Designing a minibinder for a Tanacetum RNA-directed DNA polymerase

A tyrosine on one of the target's helices stands out in this site, meeting an arginine, a leucine and two phenylalanines of the starting binder. The target is an RNA-directed DNA polymerase from Tanacetum cinerariifolium, possibly just one domain of it, and the binder has 73 residues in three helices. Every structure here, and every gain, loss or tie, is computed rather than measured.

Target sequence: MQTQTSNTLHNAIMEAGSKDRPPMLAPGNYVQWKSRIKRYIDTKPNHELIHYCLENPPYELGWKDKRVPNSDGNLTTTTERVFETYKNVTQDIRDQLNTEAEAVQIILTGIDNDIYSTVNACPNACEIWKAIERLKQGESINVQDL

Starting binder: EEEEEEEEELAKLFWKMIRKVVRIKALSENPKFEGFAEKEVEELLKELRKMSPKEREQFLEAAEEFIESLEEQ

Computed backbone of the complex, before any changes:
Amino acid sequence: MQTQTSNTLHNAIMEAGSKDRPPMLAPGNYVQWKSRIKRYIDTKPNHELIHYCLENPPYELGWKDKRVPNSDGNLTTTTERVFETYKNVTQDIRDQLNTEAEAVQIILTGIDNDIYSTVNACPNACEIWKAIERLKQGESINVQDL
Amino acid sequence: EEEEEEEEELAKLFWKMIRKVVRIKALSENPKFEGFAEKEVEELLKELRKMSPKEREQFLEAAEEFIESLEEQ
Repeated sequence: MQTQTSNTLHNAIMEAGSKDRPPMLAPGNYVQWKSRIKRYIDTKPNHELIHYCLENPPYELGWKDKRVPNSDGNLTTTTERVFETYKNVTQDIRDQLNTEAEAVQIILTGIDNDIYSTVNACPNACEIWKAIERLKQGESINVQDL
Repeated sequence: EEEEEEEEELAKLFWKMIRKVVRIKALSENPKFEGFAEKEVEELLKELRKMSPKEREQFLEAAEEFIESLEEQ
């Protein structure tokens, strides 16, 4: 892969000449926006995991009981509490955490200040995604009331 | 027993705060959200001031590791 700078330049060119960036959510077009966001996600190599992050809460790092290896590297029955960090978890967990962050960024790029001010208390992509759905379903039913 | 329960709550707080750091990064990358980013930073700092110096150092190290990993992608 080219450097990160080259990838960024490619994305900028795509935005200047096309609609291949995350689409903006505007009043009255939620169904189209949702469909366009899903199509945008499908262009990503990790699209399946991004979709998962929109529908499920993220893995929660924290204090876990881990078996202690002996001097030979074999796990014993003795455990110790280990604070999970990004560095000491498996790659699968790191991928999920990275993708969760990407999912949040995708959603935020596609909404404006007014929408964000309504959903800013949501702690993760899944909750933001669901809150936008509720907000827009209410908007279609109830134009005079938020 | 009570001490272990406090450590579990601290760990949950750490991850809530790390997700807030991710949120701040995403908000800061878009000028339209600069005011929200500043507010989130202020809230994060308020939580950090409640922590001991050791806990703050632990959190900051974890947050830097996470952010660095995101930028490598």

Each mutant is made from the current lead, the best design so far, and compared with it. Replacements are always in the binder.

1. Problem: Phe36, in the binder's second helix, rests against target Asn113, Tyr116 and Ser117. Does alanine in its place tend to improve or spoil binding? Solution: It is predicted to spoil it. The mutant has no reliable docked position, probably because a methyl group cannot cover the surface that the ring did.

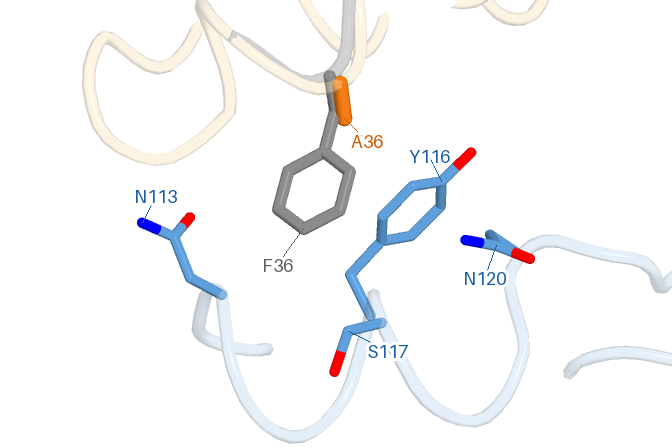
Alanine in place of Phe36, overlaid on the earlier pose near target Asn113, Tyr116 and Ser117, with the old side chain gray, the new one orange and target residues blue. The close-ups each come from a single predicted structure, whose polar contacts are dashed; the text counts only contacts that most of the models share.

2. Problem: Glu7, in the first helix, forms a salt bridge with target Arg81, lies against target Trp63 and hydrogen-bonds to it through the backbone. Is glutamine in its place cause for worry? Solution: No, predicted binding stays about the same, and the starting design remains the lead. Gln7 only grazes Trp63, and binder Ala11 loses target Phe83. This salt bridge appears dispensable.

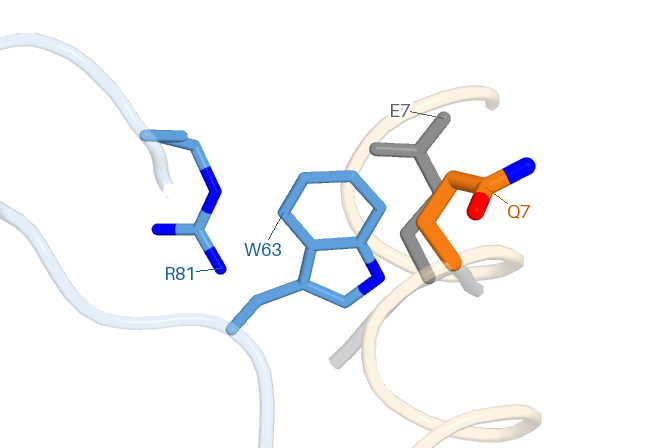
Glutamine in place of Glu7, beside target Trp63 and Arg81.

3. Problem: Binder loop residue Phe33 nestles among target Leu108, Ile111, Asp112, Asn113 and Tyr116. Does tyrosine in its place represent an improvement? Solution: No, a predicted regression, with no dependable pose. The added hydroxyl may lack room or a hydrogen-bond partner in this niche.

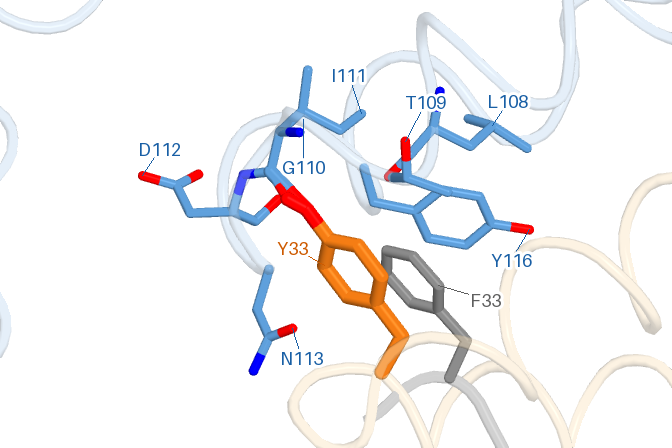
Tyrosine in place of Phe33, with target Leu108 through Asn113 and Tyr116.

4. Problem: Leu27, in the first helix, touches target Leu108 and Tyr116. Should phenylalanine in its place bind worse than the current lead? Solution: Yes, worse binding is expected, and the complex cannot be placed with confidence. Both side chains are hydrophobic, so the ring's greater size and flat shape are the likely trouble.

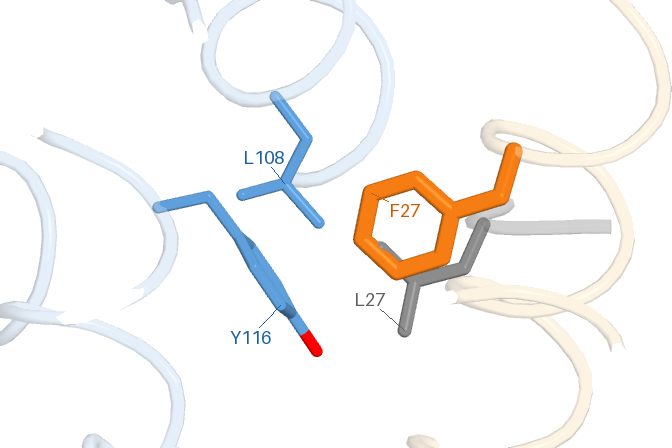
Phenylalanine in place of Leu27, beside target Leu108 and Tyr116.

5. Problem: Glu29, in the first helix, hydrogen-bonds to target Gln105, while Phe66, in the third, lies on target Tyr86 and Leu97. Say whether valine in place of Glu29, with asparagine in place of Phe66, raises binding. Solution: It doesn't; it lowers predicted binding and leaves the pose uncertain. Valine's side chain cannot hydrogen-bond and asparagine offers little hydrophobic surface, so either could be responsible.

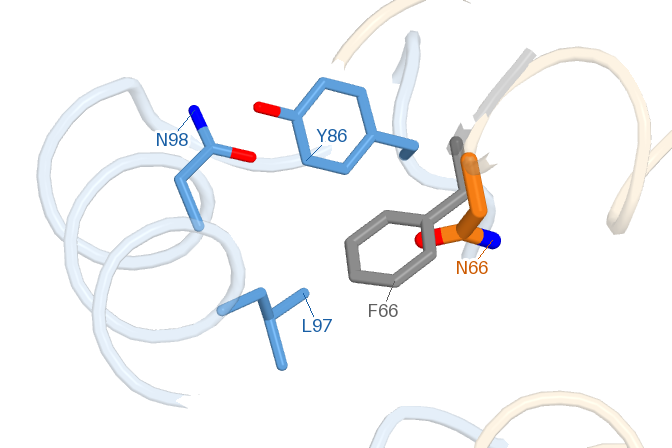
Asparagine in place of Phe66, overlaid on the earlier pose near target Tyr86, Leu97 and Asn98.

6. Problem: Neither Lys25, in the first helix, nor Ala62, in the third, touches the target consistently. Is the binder improved by tyrosine in place of Lys25 and aspartate in place of Ala62? Solution: It appears so in the prediction, and this mutant becomes the lead. The pose shifts. Tyr25 meets target Ala16 and Gln105, hydrogen-bonding to the Ala16 backbone. Asp62 sits against target Thr85 and Tyr86 and hydrogen-bonds to the backbone of Tyr86 and Lys87. Two idle positions now engage the target, which plausibly explains the gain, though their shares are unknown.

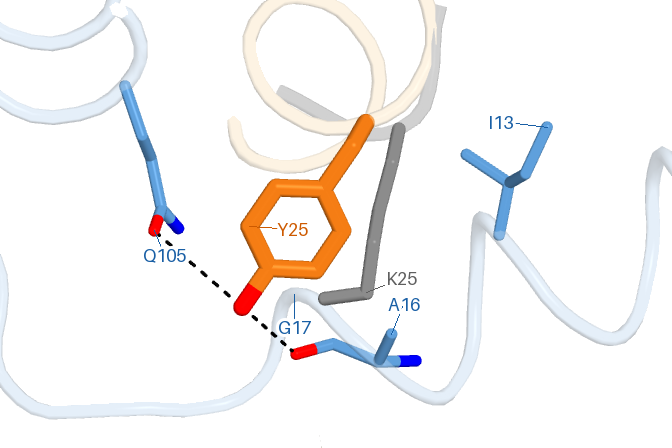
Tyrosine in place of Lys25 near target Ala16 and Gln105, with the old binder overlaid on the new pose.

7. Problem: Tyr25 contacts target Ala16 and Gln105, and Leu45, in the second helix, touches target Ser6. Do histidine in place of Tyr25 and glutamate in place of Leu45 tend to improve or spoil binding? Solution: They are predicted to spoil it. His25 adds hydrogen bonds to target Gln105 and the Ile13 backbone, and Glu45 bonds to Ser6. However, binder Phe14 loses target Phe83 and Thr85, and binder Trp15 loses target Tyr59. The new polar contacts may not repay that lost packing.

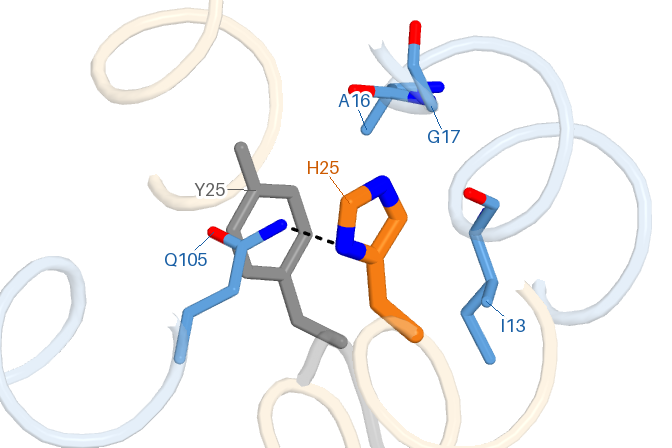
Histidine in place of Tyr25, with target Ile13, Ala16, Gly17 and Gln105.

8. Problem: Val22, in the first helix, sits on target Ala101 and Val104, and Asp62 grips the backbone of target Tyr86 and Lys87. Might lysine in place of Val22, with glutamate in place of Asp62, wreck binding? Solution: Yes, binding is predicted to worsen sharply, and no trustworthy pose emerges. Lysine brings charge to a nonpolar patch, while glutamate may overreach the backbone. This mutant cannot separate the two effects.

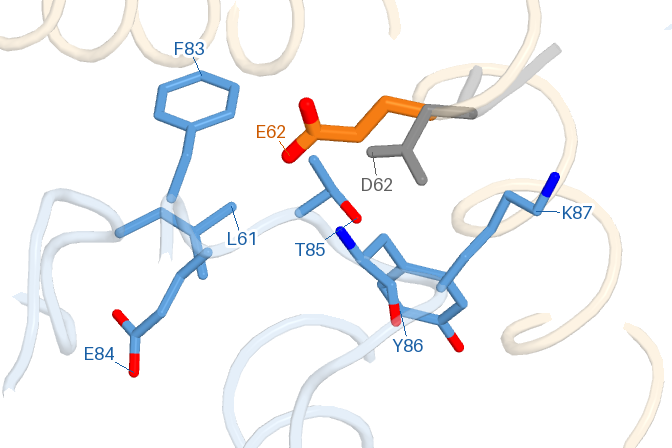
Glutamate in place of Asp62, overlaid on the earlier pose near target Thr85, Tyr86 and Lys87.

9. Problem: Ala11, in the first helix, touches target Phe83. Does leucine in its place represent an improvement? Solution: No, a computed regression. Leu11 keeps Phe83 and reaches target Leu61, but its neighbors suffer: binder Glu7 loses its hydrogen bond to target Trp63, Glu8 its salt bridge to target Arg81, and Phe14 its contact with Phe83. The extra bulk probably wedges this end of the helix away.

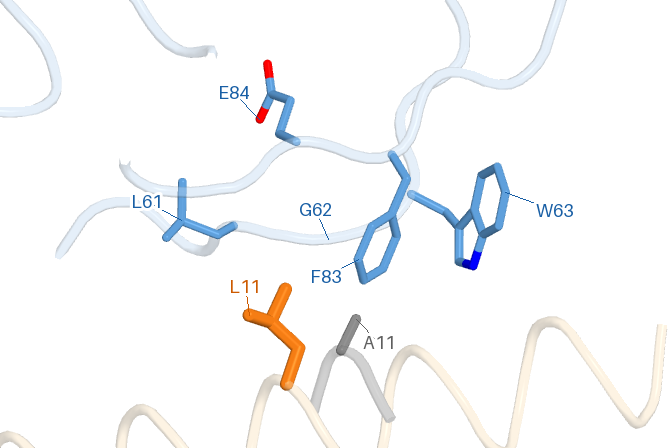
Leucine in place of Ala11, with target Leu61, Trp63 and Phe83.

10. Problem: Glu71, near the end of the third helix, lies against target Ala16. Should alanine in its place bind worse than the current lead? Solution: No, it is expected to bind far better, and it takes the lead. Ala71 has no consistent target contact here. Binder Lys32 gains a hydrogen bond to the backbone of target Thr109, while binder Ser28 and Glu29 lose target Met14 and Gly17. These contacts hardly explain so large a gain; removing a negative charge near target Glu15 may help.

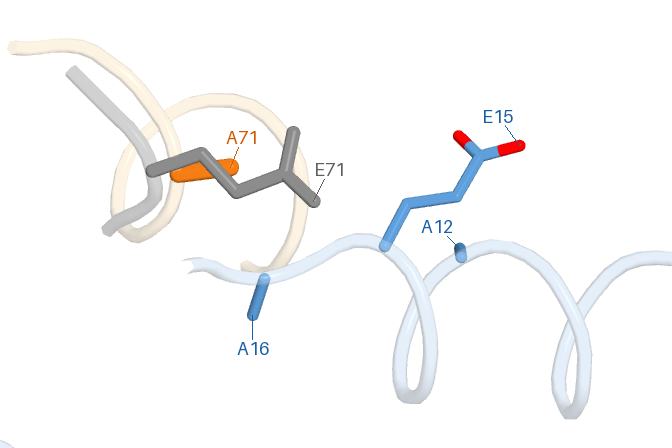
Alanine in place of Glu71, near target Ala12, Glu15 and Ala16.

11. Problem: Phe36 now covers target Asn113 and Tyr116. Ser69, in the third helix, touches target Tyr86 and hydrogen-bonds to it and to target Asn98. Say whether asparagine in place of Phe36, with leucine in place of Ser69, raises binding. Solution: It doesn't; predicted binding falls steeply, and the docking becomes unreliable. Losing the ring probably hurts, as in mutant 1, and leucine has no hydroxyl to sustain serine's bonds.

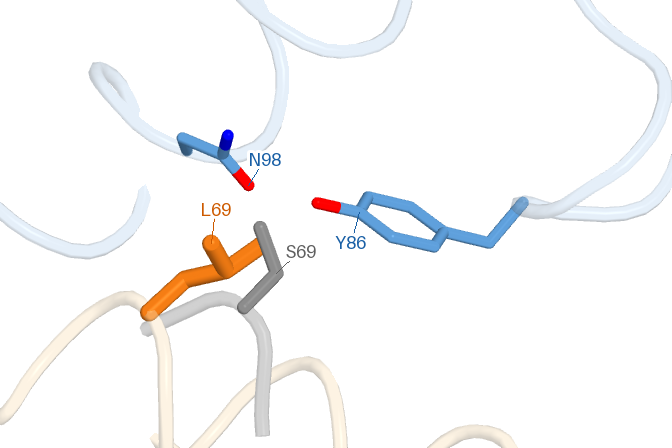
Leucine in place of Ser69, beside target Tyr86 and Asn98.

12. Problem: Trp15, in the first helix, spreads across target Pro58, Tyr59, Glu60, Leu61 and Leu97. Is the binder improved by tyrosine in its place? Solution: It appears not; modelled binding is far worse. Tyr15 retains only Glu60, and farther away binder Leu27 and Phe33 lose target Leu108. A single ring seems too small to span the surface that tryptophan's fused rings cover.

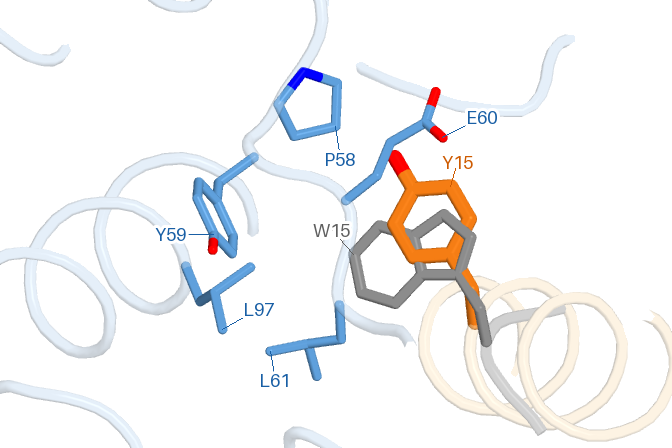
Tyrosine in place of Trp15, with target Pro58 through Leu61 and Leu97.

13. Problem: Arg23, in the first helix, lies along target Tyr116 and hydrogen-bonds to it and to the backbone of target Asn120 and Cys122. Phe66 touches target Tyr86, Leu97 and Asn98. Do tyrosine in place of Arg23 and isoleucine in place of Phe66 tend to improve or spoil binding? Solution: They are predicted to spoil it badly. Tyr23 keeps the Cys122 bond and finds target Val104 and Ile128, but leaves Tyr116 and Asn120. Ile66 holds only Tyr86. Both arginine's hydrogen-bond network and phenylalanine's breadth may be missed.

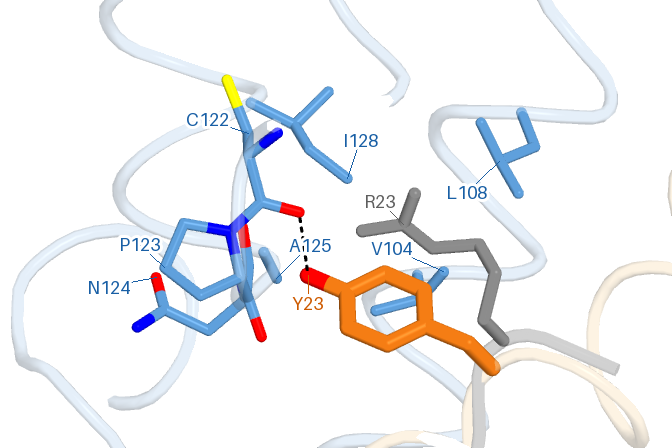
Tyrosine in place of Arg23, with target Val104, Cys122 and Ile128.

14. Problem: Arg23 bonds to target Tyr116, Asn120 and Cys122, while Phe33 contacts target Leu108, Asp112, Asn113 and Tyr116. Are threonine in place of Arg23 and leucine in place of Phe33 cause for worry? Solution: Yes, binding is predicted to worsen. Thr23 still touches Tyr116 but makes none of those hydrogen bonds, and Leu33 loses Leu108. Binder Lys32 also releases the target backbone. Either shorter side chain may lack the necessary reach.

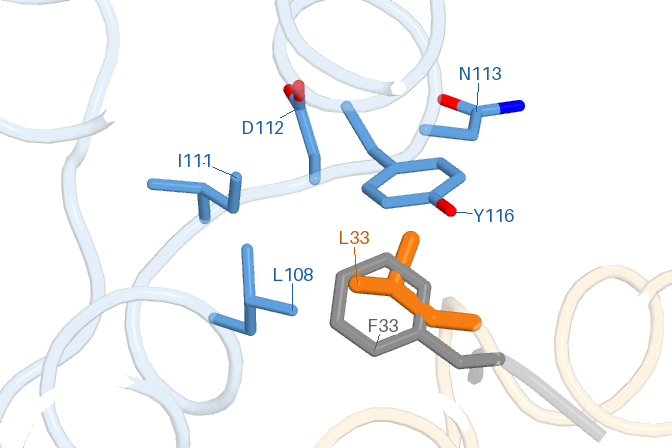
Leucine in place of Phe33, with target Leu108, Asp112, Asn113 and Tyr116.

15. Problem: Asp62 rests on target Thr85 and Tyr86 and bonds to the backbone of Tyr86 and Lys87. Does glutamate in its place, this time alone, represent an improvement? Solution: No, a large predicted regression. Glu62 keeps the Tyr86 bond, gains one to Thr85 and touches Lys87, but loses the Lys87 backbone bond. The charge is unchanged, so the extra methylene probably upsets the geometry. This replacement could by itself account for the outcome of mutant 8.

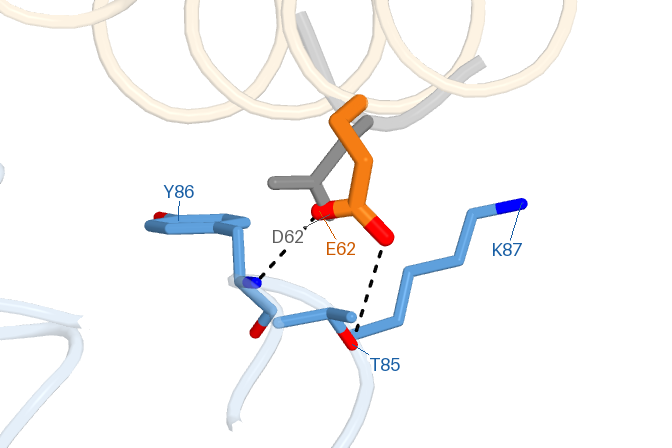
Glutamate in place of Asp62, with target Thr85, Tyr86 and Lys87.

16. Problem: Glu8, in the first helix, pairs with target Arg81, and Phe36 covers target Asn113 and Tyr116. Should histidine in place of Glu8, with valine in place of Phe36, bind worse than the current lead? Solution: Yes, far worse in the prediction. His8 forms no salt bridge and merely brushes target Trp63, while Val36 keeps only Tyr116. The result fits a need for a large side chain at 36, though the lost charge pair may contribute.

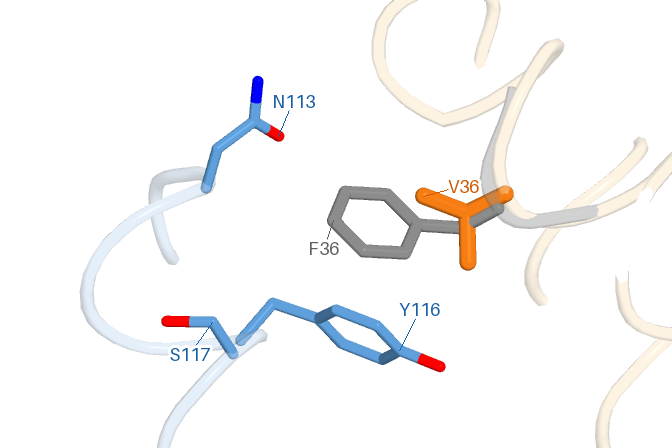
Valine in place of Phe36, with target Asn113, Tyr116 and Ser117.

17. Problem: Glu8 makes its salt bridge to target Arg81, while Gln73, the binder's last residue, has no lasting target contact. Say whether leucine in place of Glu8, with tyrosine in place of Gln73, raises binding. Solution: It doesn't; it greatly lowers computed binding. Leu8 scarcely reaches target Trp63 and Arg81. Tyr73 hydrogen-bonds to target Asn46 and Thr99 and lies against Asn98 and Glu102. The missing salt bridge is a suspect again, but neither replacement is tested alone.

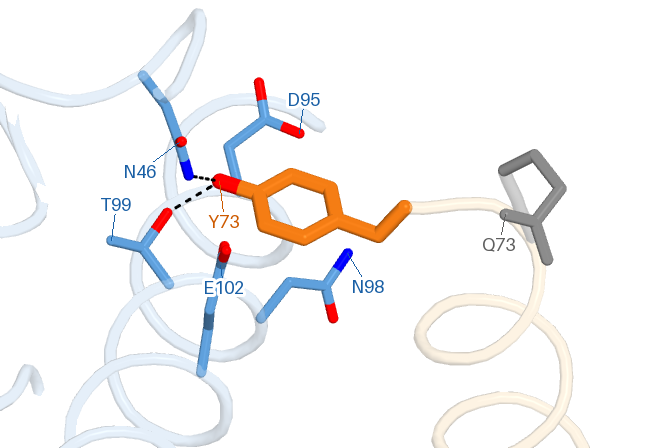
Tyrosine in place of Gln73 near target Asn46, Asn98, Thr99 and Glu102, with the old binder overlaid on the new pose.

18. Problem: Glu29 now simply rests against target Gln105, and Glu42, in the second helix, has no regular target contact. Is the binder improved by lysine in place of Glu29 and arginine in place of Glu42? Solution: It appears so; predicted binding rises and this mutant becomes the lead. Lys29 keeps Gln105, touches target Gly17 and hydrogen-bonds to the backbone of Gly17 and Asp20. Binder Tyr25 gains target Gly17 and Ala101, while Arg42 stays clear of the target. Lysine's amine suits backbone carbonyls, but reduced negative charge at either position could also matter.

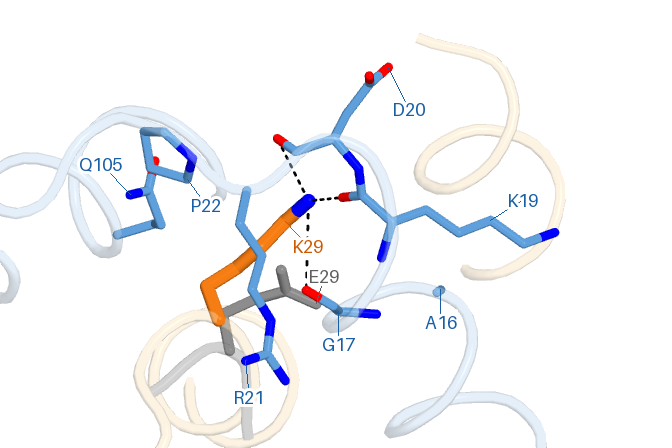
Lysine in place of Glu29, with target Gly17, Asp20 and Gln105.

Mutant 18 is the best design overall, carrying Tyr25, Lys29, Arg42, Asp62 and Ala71. It is predicted to bind far better than the start, with a confidently modelled interface.

Final binder: EEEEEEEEELAKLFWKMIRKVVRIYALSKNPKFEGFAEKEVRELLKELRKMSPKEREQFLEDAEEFIESLAEQ

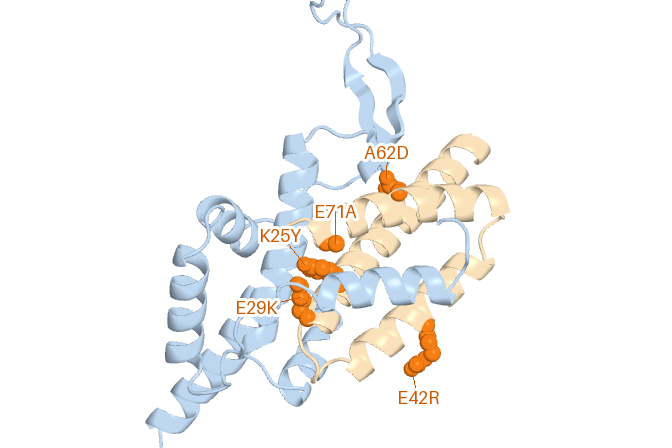
The whole final complex, with the target pale blue, the binder pale orange and side chains that differ from the start as orange spheres.

The predictions favor closely fitted hydrophobic side chains on the binder: tryptophan at 15 across target Pro58 to Leu61, and leucine at 27 with phenylalanines at 33 and 36 around target Tyr116. They also favor aspartate at 62, whose length appears to suit the backbone of target Tyr86 and Lys87, and alanine at 11 and 71.

With less certainty, since these were changed only in pairs, they favor binder Arg23 for hydrogen bonding at target Tyr116, Asn120 and Cys122; Tyr25 and Lys29 along target Ala16 to Asp20; Val22 on target Ala101 and Val104; Phe66 and Ser69 at target Tyr86; and Glu8 opposite target Arg81. Binder position 7 tolerates losing its charge.

The changes to avoid, by these predictions, are extra bulk at 11 or 27, a hydroxyl on the ring at 33, smaller side chains at 15 or 36, and glutamate at 62 or 71. New contacts at one position are a poor bargain when established ones are lost elsewhere.